The target is an N-acetyltransferase from Alphaproteobacteria: MSDLTLHDDGRQLTTDVEGHELVIRYDWQSDDVMRVDFVGVPSALGGRGLGTKLVGKLVEKARAENFKLVPICGFARTQIDRHPDWKDVLA

The starting antibody Fv, with its heavy chain (HC) and light chain (LC) each numbered sequentially: VH: QVQLVQSGAEVKKPGSSVKVSCKASGYIPKRVYYHWVRQAPGQGLEWMGIILVKQSDTYYNQRFKGRVTITADESTSTAYMELSSLRSEDTAVYYCAREEAVSRYIEYWGQGTLVTVSS VL: DIVMTQTPLSLSVTPGQPASISCRSSQSLVDFGGDNMLHWYLQKPGQSPQLLIYKGSNRYSGVPDRFSGSGSGTDFTLKISRVEAEDVGVYYCMQGLQLKATFGQGTKLEIK

Modelled complex:
């Protein structure tokens, strides 16, 4: 089980899995509210639950840094809806 | 009231290093980024790199990677840029500039620091 | 790298007359949220750059209303409706879409 590490470059969150870049594109609406615009997993890595793991890592980051999420990305919204224990990070 | 105050002008010899400081005063938002931009005499603006202060993450223009080190000290609200292995073409005014993560544009600029590299 | 191309590189304008500066990018500057990540700066002689227009068309606080920005995607324009002596300097467009910001070459505005 690989543990994904998110790197924040000020424009997006990224991580590398097997030479492929996974991405979350975001925009800060305030110091404490992040709008989640896009979750990208390359097709070569599809079907392995990596998108859900990526959203889970974002939830962990939000809790650790005390901010809330506005998931306008449909995938991100769906994953949070499917995990009731993640709903504390919703703005 | 937001100000970025940079260290004074420097004259350096080729092969040496320079470290420029940039002290922020006034309101400092929770999530701030400091850019470094230089301008050679009579030339345009050239982006050198950025630090995301909260994470201490840095990203550099590939032209300078290996010679540029950007750091910050949150306790003093000061960012630093160090350029090593100086050459005469590094003679320029070096600016720090602040971006707030919420705005996503550079809003404030320091007064600039002239670095002259000559033998 | 996103290449930013400004035209013209130099303007000489009679006071009271309009000026127009074009900035073109090598790729779209629209971010995922729909914002044009193109900004305009003025560097007056001997000064550091100062923000004029952010995100394509938004006038920064304290900037006179004779300055306006327009355009989207790859083509942007800065307009000065009536040039004044204090408008002398070099105008830069900058893209902030990518982490690595890039600037246009600059447009030097002079009074004739």
């Amino acid at each position: 089980m690989s543990d994904l590490t998110l790197h924040d470059d000020g424009r997006q969150l990224t991580t590398d899995v097997e030479g492929h870049e996974l991405v979350i594109r975001y925009d800060w609406q305030s110091d404490d509210v992040m709008r989640v615009d896009f979750v990208g997993v390359p097709s070569a890595l599809g079907g392995r639950g990596l998108g859900t793991k990526l959203v889970g890592k974002l939830v962990e980051k939000a809790r650790a840094e005390n901010f809330k999420l506005v998931p306008i990305c449909g995938f991100a919204r769906t994953q949070i809806d499917r995990h009731p224990d993640w709903k504390d990070v919703l703005a | 009231q937001v100000q970025l105050v940079q260290s004074g002008a420097e004259v350096k010899k080729p092969g040496s290093s320079v470290k420029v400081s940039c002290k922020a005063s006034g309101y400092i938002p929770k999530r701030v980024y400091y850019h470094w931009v230089r301008q050679a005499p009579g030339q345009g603006l050239e982006w050198m790199g950025i630090i995301l202060v909260k994470q201490s993450d840095t990203y550099y223009n590939q032209r300078f990677k290996g010679r540029v080190t950007i750091t910050a000290d949150e306790s003093t609200s000061t960012a630093y840029m160090e350029l090593s292995s100086l050459r005469s073409e590094d003679t320029a005014v070096y600016y720090c500039a602040r971006e707030e993560a919420v705005s996503r544009y550079i809003e404030y600029w320091g007064q600039g620091t002239l670095v002259t590299v000559s033998s | 790298d996103i290449v930013m191309t400004q035209t013209p590189l130099s303007l000489s304008v009679t006071p009271g007359q309009p000026a127009s500066i074009s900035c073109r990018s090598s790729q779209s500057l629209v971010d995922f949220g729909g914002d044009n990540m193109l900004h305009w700066y003025l560097q007056k002689p001997g000064q550091s750059p100062q923000l004029l227009i952010y995100k394509g068309s938004n006038r920064y606080s304290g900037v006179p209303d004779r300055f306006s920005g327009s355009g989207s995607g790859t083509d942007f324009t800065l307009k000065i409706s009536r040039v004044e002596a204090e408008d002398v300097g070099v105008y830069y467009c900058m893209q902030g879409l990518q982490l690595k910001a890039t600037f246009g070459q600059g447009t030097k505005l002079e009074i004739k």

All structures and binding effects here are computed by a model, not measured.

Round 1 tries HC K30R/Y33L. In CDR-H1, K30 forms a salt bridge with target D32 and a backbone hydrogen bond to target D31, while Y33 rests against target G10. Predicted affinity falls sharply, so the starting design remains the current lead. R30 keeps the salt bridge but trades the bond to target D31 for one to the backbone of target E65, and L33 hardly reaches the glycine. Losing the flat aromatic ring may be costly, though the two swaps cannot be separated here.

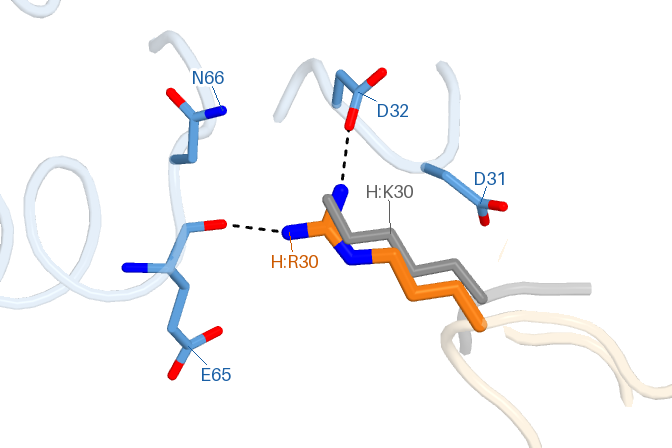
HC K30R beside target D31, D32, E65 and N66, with the old side chain in gray, the new one in orange and target residues in blue. Each close-up shows one of several predicted models, with close polar atoms joined by dashes; the description keeps to bonds found in a majority of the models.

Round 2 tests LC G96D in CDR-L3, where the glycine backbone hydrogen-bonds to target R11. The variant scores level with the current lead and is not kept. D96 preserves that bond and adds a salt bridge to the same arginine. The cost of stripping water from the charges may cancel their attraction.

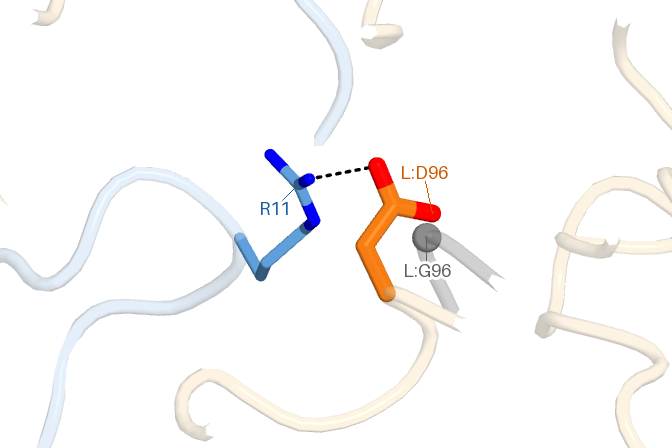
LC G96D next to target R11.

Round 3 brings HC L52V/E100D. L52, in CDR-H2, lies against target D8 and D9, while E100, in CDR-H3, has no lasting contact with the target. Predicted affinity rises steeply, and this becomes the current lead.

V52 touches the same aspartates, and D100 sits near the like charge of target D31, hardly an obvious benefit. Elsewhere, HC Y33 gains a hydrogen bond to target Y26, and HC Q55 switches its bonding from target D8 to target K61 and the L6 backbone. HC K30 loses its backbone bond to target D31, and LC F32 loses touch with target F38. The shorter side chains may let the loops settle better, but neither swap can take the credit alone.

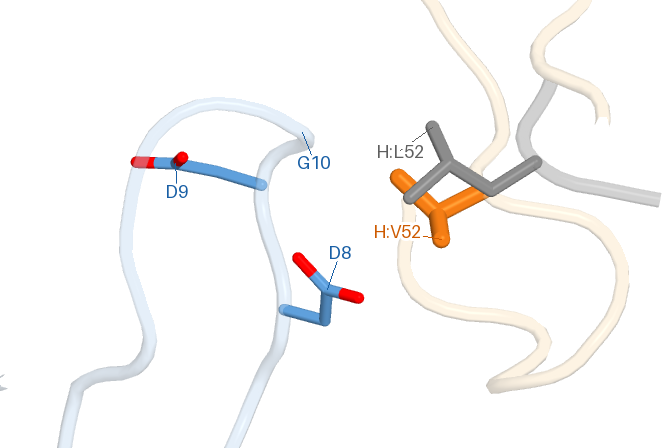
HC L52V with target D8, D9 and G10.

Round 4 tries LC G96R, again replacing the glycine whose backbone bonds to target R11. The swap is computed to be strongly unfavorable and is dropped. R96 loses that bond and only grazes target D9. Contacts shift more widely too: LC D31 pairs with target R11, while HC V52 lets go of target D9. Since aspartate is tolerated here, the likely trouble is a long, positive side chain beside the target's own arginine.

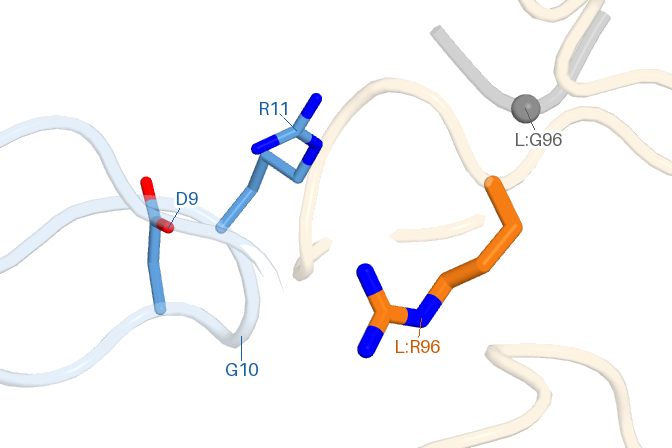
LC G96R near target D9, G10 and R11.

Round 5 combines HC Y33F/R104Q. Y33 touches target G10 and hydrogen-bonds to target Y26, while R104, in CDR-H3, forms a salt bridge with target D27 close to target R11. The pair scores far below the current lead. F33 still covers the glycine but has no hydroxyl for the bond, and Q104 reduces the salt bridge to a hydrogen bond. Either loss could matter, and removing a positive charge near target R11 apparently does not compensate.

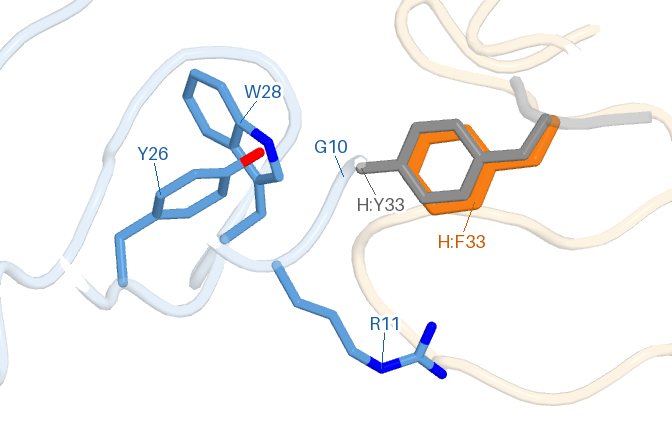
HC Y33F among target G10, R11, Y26 and W28.

Round 6 pairs HC V102E with LC L97Y. V102 sits against target S30, and L97 just brushes target R11. Predicted affinity falls a long way. E102 hydrogen-bonds to the backbone of target D31 but brings its negative charge near that aspartate, while Y97 only skims target R11 and R25. HC Q55 changes partners, and HC D57 loses a bond to target H7. Charge repulsion is a plausible cause, though the tyrosine may contribute.

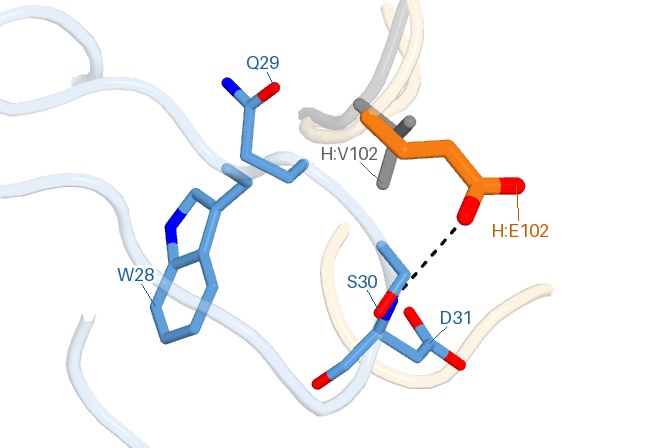
HC V102E alongside target W28, Q29, S30 and D31.

Round 7 makes HC Y59K and LC F32V. Y59, in CDR-H2, leans on target D8 and D9, and F32, in CDR-L1, meets target D37 and I72. The combination is computed to be highly unfavorable. K59 scarcely touches target D9 despite its opposite charge, and V32 keeps target D37 but loses I72. The rings probably supply a close fit that the replacements lack, although each one's share is unknown.

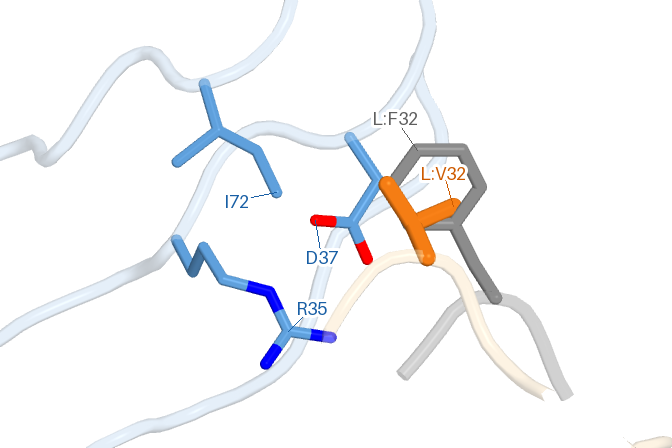
LC F32V with target R35, D37 and I72.

Round 8 tests LC L99R, at a CDR-L3 leucine that rests on target D9. Predicted affinity rises, making this variant the current lead. R99 keeps the contact and adds a salt bridge to that aspartate. Arginine likely suits the spot because its hydrocarbon stem stands in for leucine while its tip pairs with the acid.

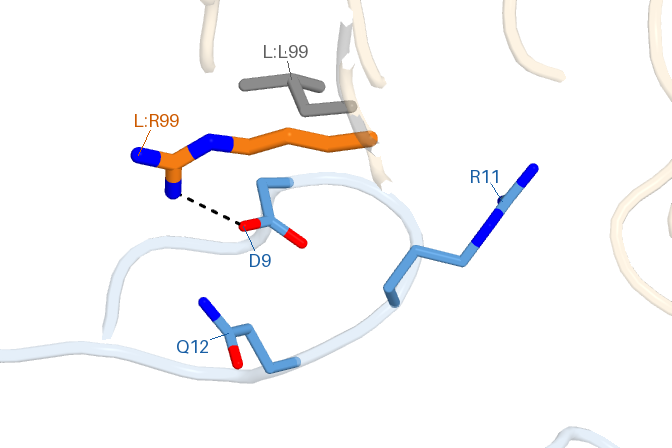
LC L99R beside target D9, R11 and Q12.

Round 9 turns to LC F32R, replacing the ring that touches target D37 and I72. Predicted affinity is essentially unchanged, and phenylalanine stays. R32 holds both contacts and adds a hydrogen bond to the backbone of target D37. This suggests that reach matters more here than aromatic character.

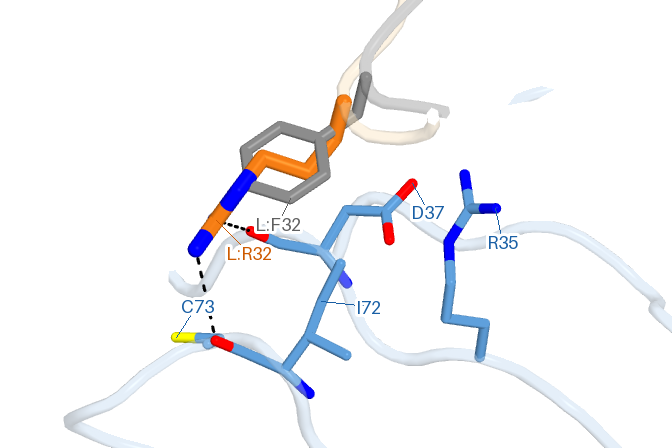
LC F32R with target R35, D37, I72 and C73.

Round 10 tries HC Y59Q. In the current lead, this tyrosine contacts target D9 and hydrogen-bonds to target T14. The variant scores below the lead. Q59 still touches the aspartate but misses the threonine, and HC Q55 moves its bond from target K61 to E65. A rigid ring tipped with a hydroxyl seems to fit better than flexible glutamine, or the lysine of round 7.

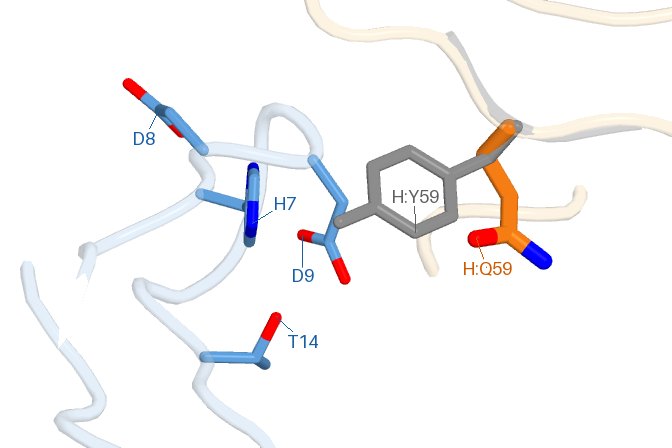
HC Y59Q near target H7, D8, D9 and T14.

Round 11 makes HC A101V, where a CDR-H3 alanine sits against target W28. The swap is computed to be unfavorable. V101 still meets the tryptophan, while HC V102 picks up target Q29 and HC Q55 loses touch with target D8. These contacts offer no clear explanation, though a branched side chain may crowd a spot sized for a methyl group.

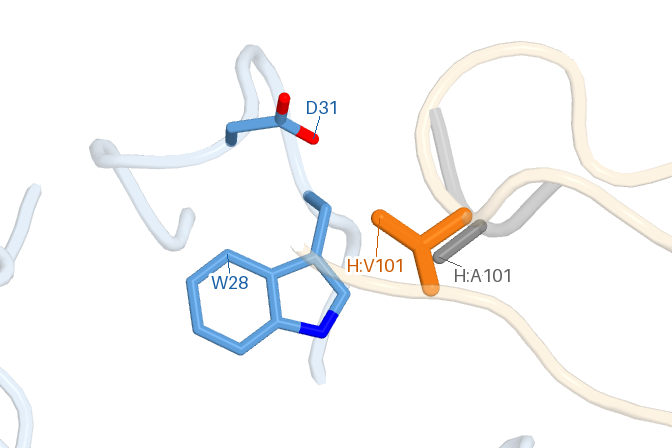
HC A101V next to target W28 and D31.

Round 12 tests HC E99L, at the CDR-H3 glutamate that forms a salt bridge with target R11. Predicted affinity falls. The leucine finds no stable partner on the target, although HC Y59 gains a bond to the backbone of target D8. The lost charge pair is the simplest explanation.

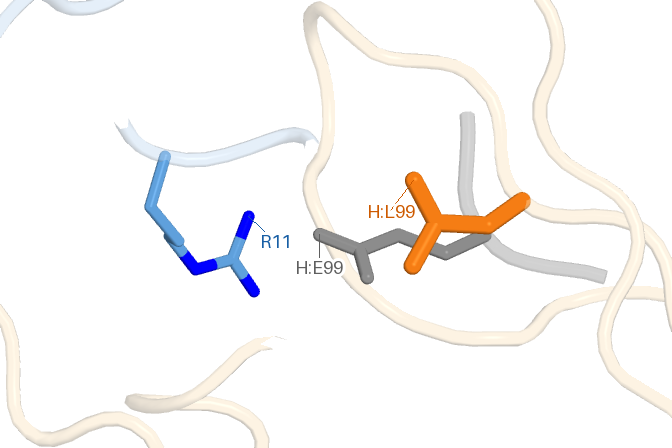
HC E99L with target R11.

Round 13 introduces LC K100P, at a CDR-L3 lysine with no sustained target contact. It scores above the current lead and takes its place. The proline does not engage the target either, but CDR-H2 contacts shift. HC D57 settles against target D8, the HC T58 backbone bonds to target H7, and HC Q55 leaves target D8 and K61 for E65, which HC K54 no longer touches. Proline may stiffen its loop and adjust how the whole Fv sits, or removing the lysine's charge may help.

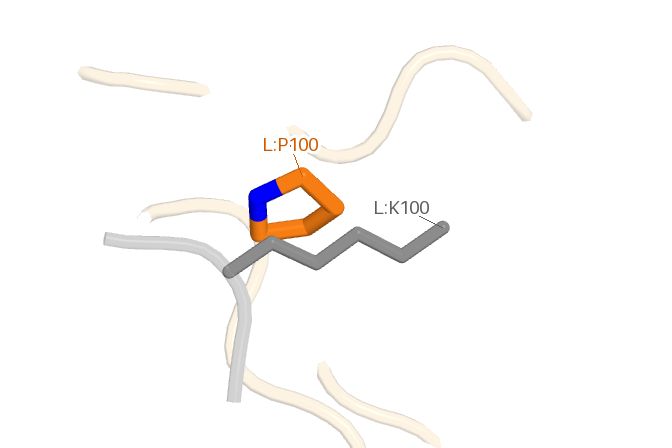
LC K100P, with no target residue close enough to be drawn.

Round 14 couples HC K30R with LC R99A. K30 touches target D31 and pairs with target D32. R99 lies along target D9 and the like-charged R11, hydrogen-bonding to the D9 backbone. The result is computed to be about neutral, so the current lead stands. R30 keeps the lysine's contacts, A99 barely reaches either partner, and HC A101 loses target W28. The contacts do not explain why this costs so little, though relief of repulsion from target R11, or a gain from R30, could offset the losses.

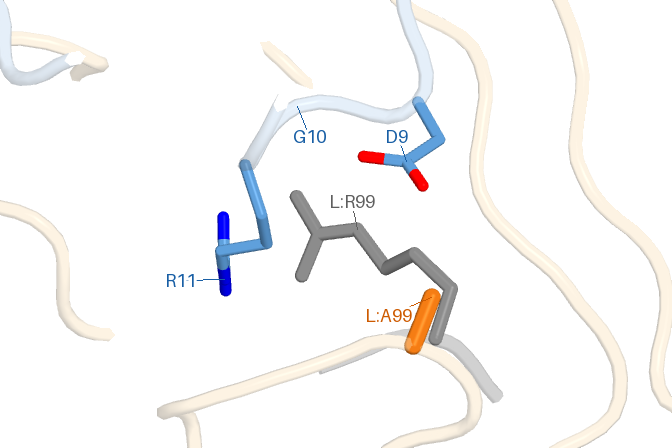
LC R99A beside target D9, G10 and R11.

Round 15 tries HC A101Y, at the alanine facing target W28. It scores below the current lead. Y101 maintains that contact, while HC Y33 gains a bond to the backbone of target G10 and HC V102 again picks up target Q29. Valine and tyrosine both lower predicted affinity, which suggests that extra bulk nudges CDR-H3 out of its preferred fit.

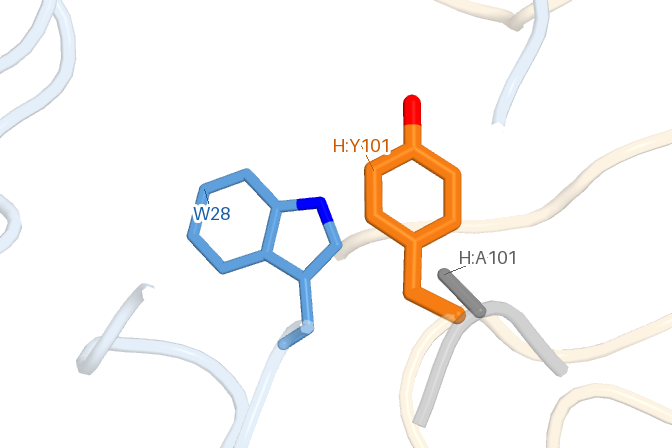
HC A101Y next to target W28.

Round 16 tests LC F32R on the current lead, where the phenylalanine now touches only target D37. Predicted affinity holds steady, and the swap is not kept. R32 retains the contact and again bonds to that residue's backbone, perhaps merely replacing a bond to water.

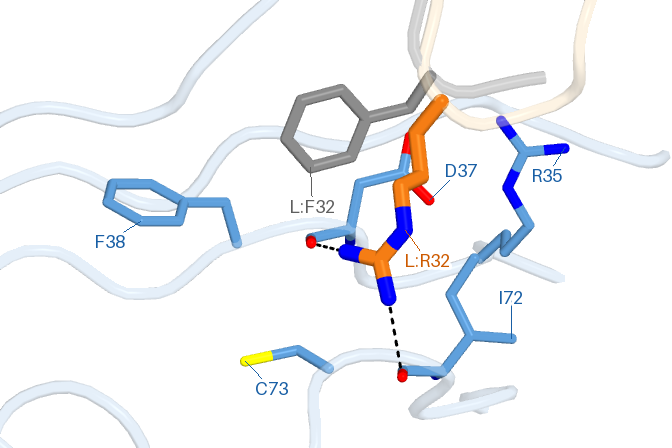
LC F32R among target R35, D37, F38, I72 and C73.

The best design overall is the lead from round 13, which carries HC L52V/E100D and LC L99R/K100P and has a far higher predicted affinity than the start: VH: QVQLVQSGAEVKKPGSSVKVSCKASGYIPKRVYYHWVRQAPGQGLEWMGIIVVKQSDTYYNQRFKGRVTITADESTSTAYMELSSLRSEDTAVYYCAREDAVSRYIEYWGQGTLVTVSS VL: DIVMTQTPLSLSVTPGQPASISCRSSQSLVDFGGDNMLHWYLQKPGQSPQLLIYKGSNRYSGVPDRFSGSGSGTDFTLKISRVEAEDVGVYYCMQGLQRPATFGQGTKLEIK

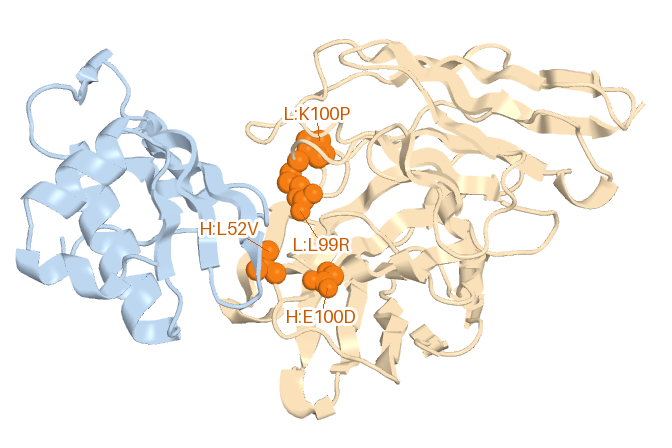
The whole final complex, with the target in pale blue, the binder in pale orange and side chains that differ from the start as orange spheres.

Against this largely acidic site, the predictions favor well-placed complementary charges. HC K30, R31 and R104 pair with target D32, E65 and D27, respectively, though none is tested alone. At LC 99, beside target D9, arginine scores above leucine, but the neutral double swap containing alanine suggests it is not essential. Target R11 calls for an acid at HC 99 and a backbone hydrogen bond from LC 96.

For shape, the predictions favor tyrosine at HC 59 and probably HC 33, along the target's D8 to G10 loop, and a small alanine at HC 101 against target W28. LC 32 accepts either phenylalanine or arginine at target D37. HC V52 together with D100, and proline at LC 100, appear to help indirectly. The things to avoid are bulk at HC 101, arginine at LC 96, loss of the HC 99 charge and, less certainly, an acid at HC 102 beside target D31.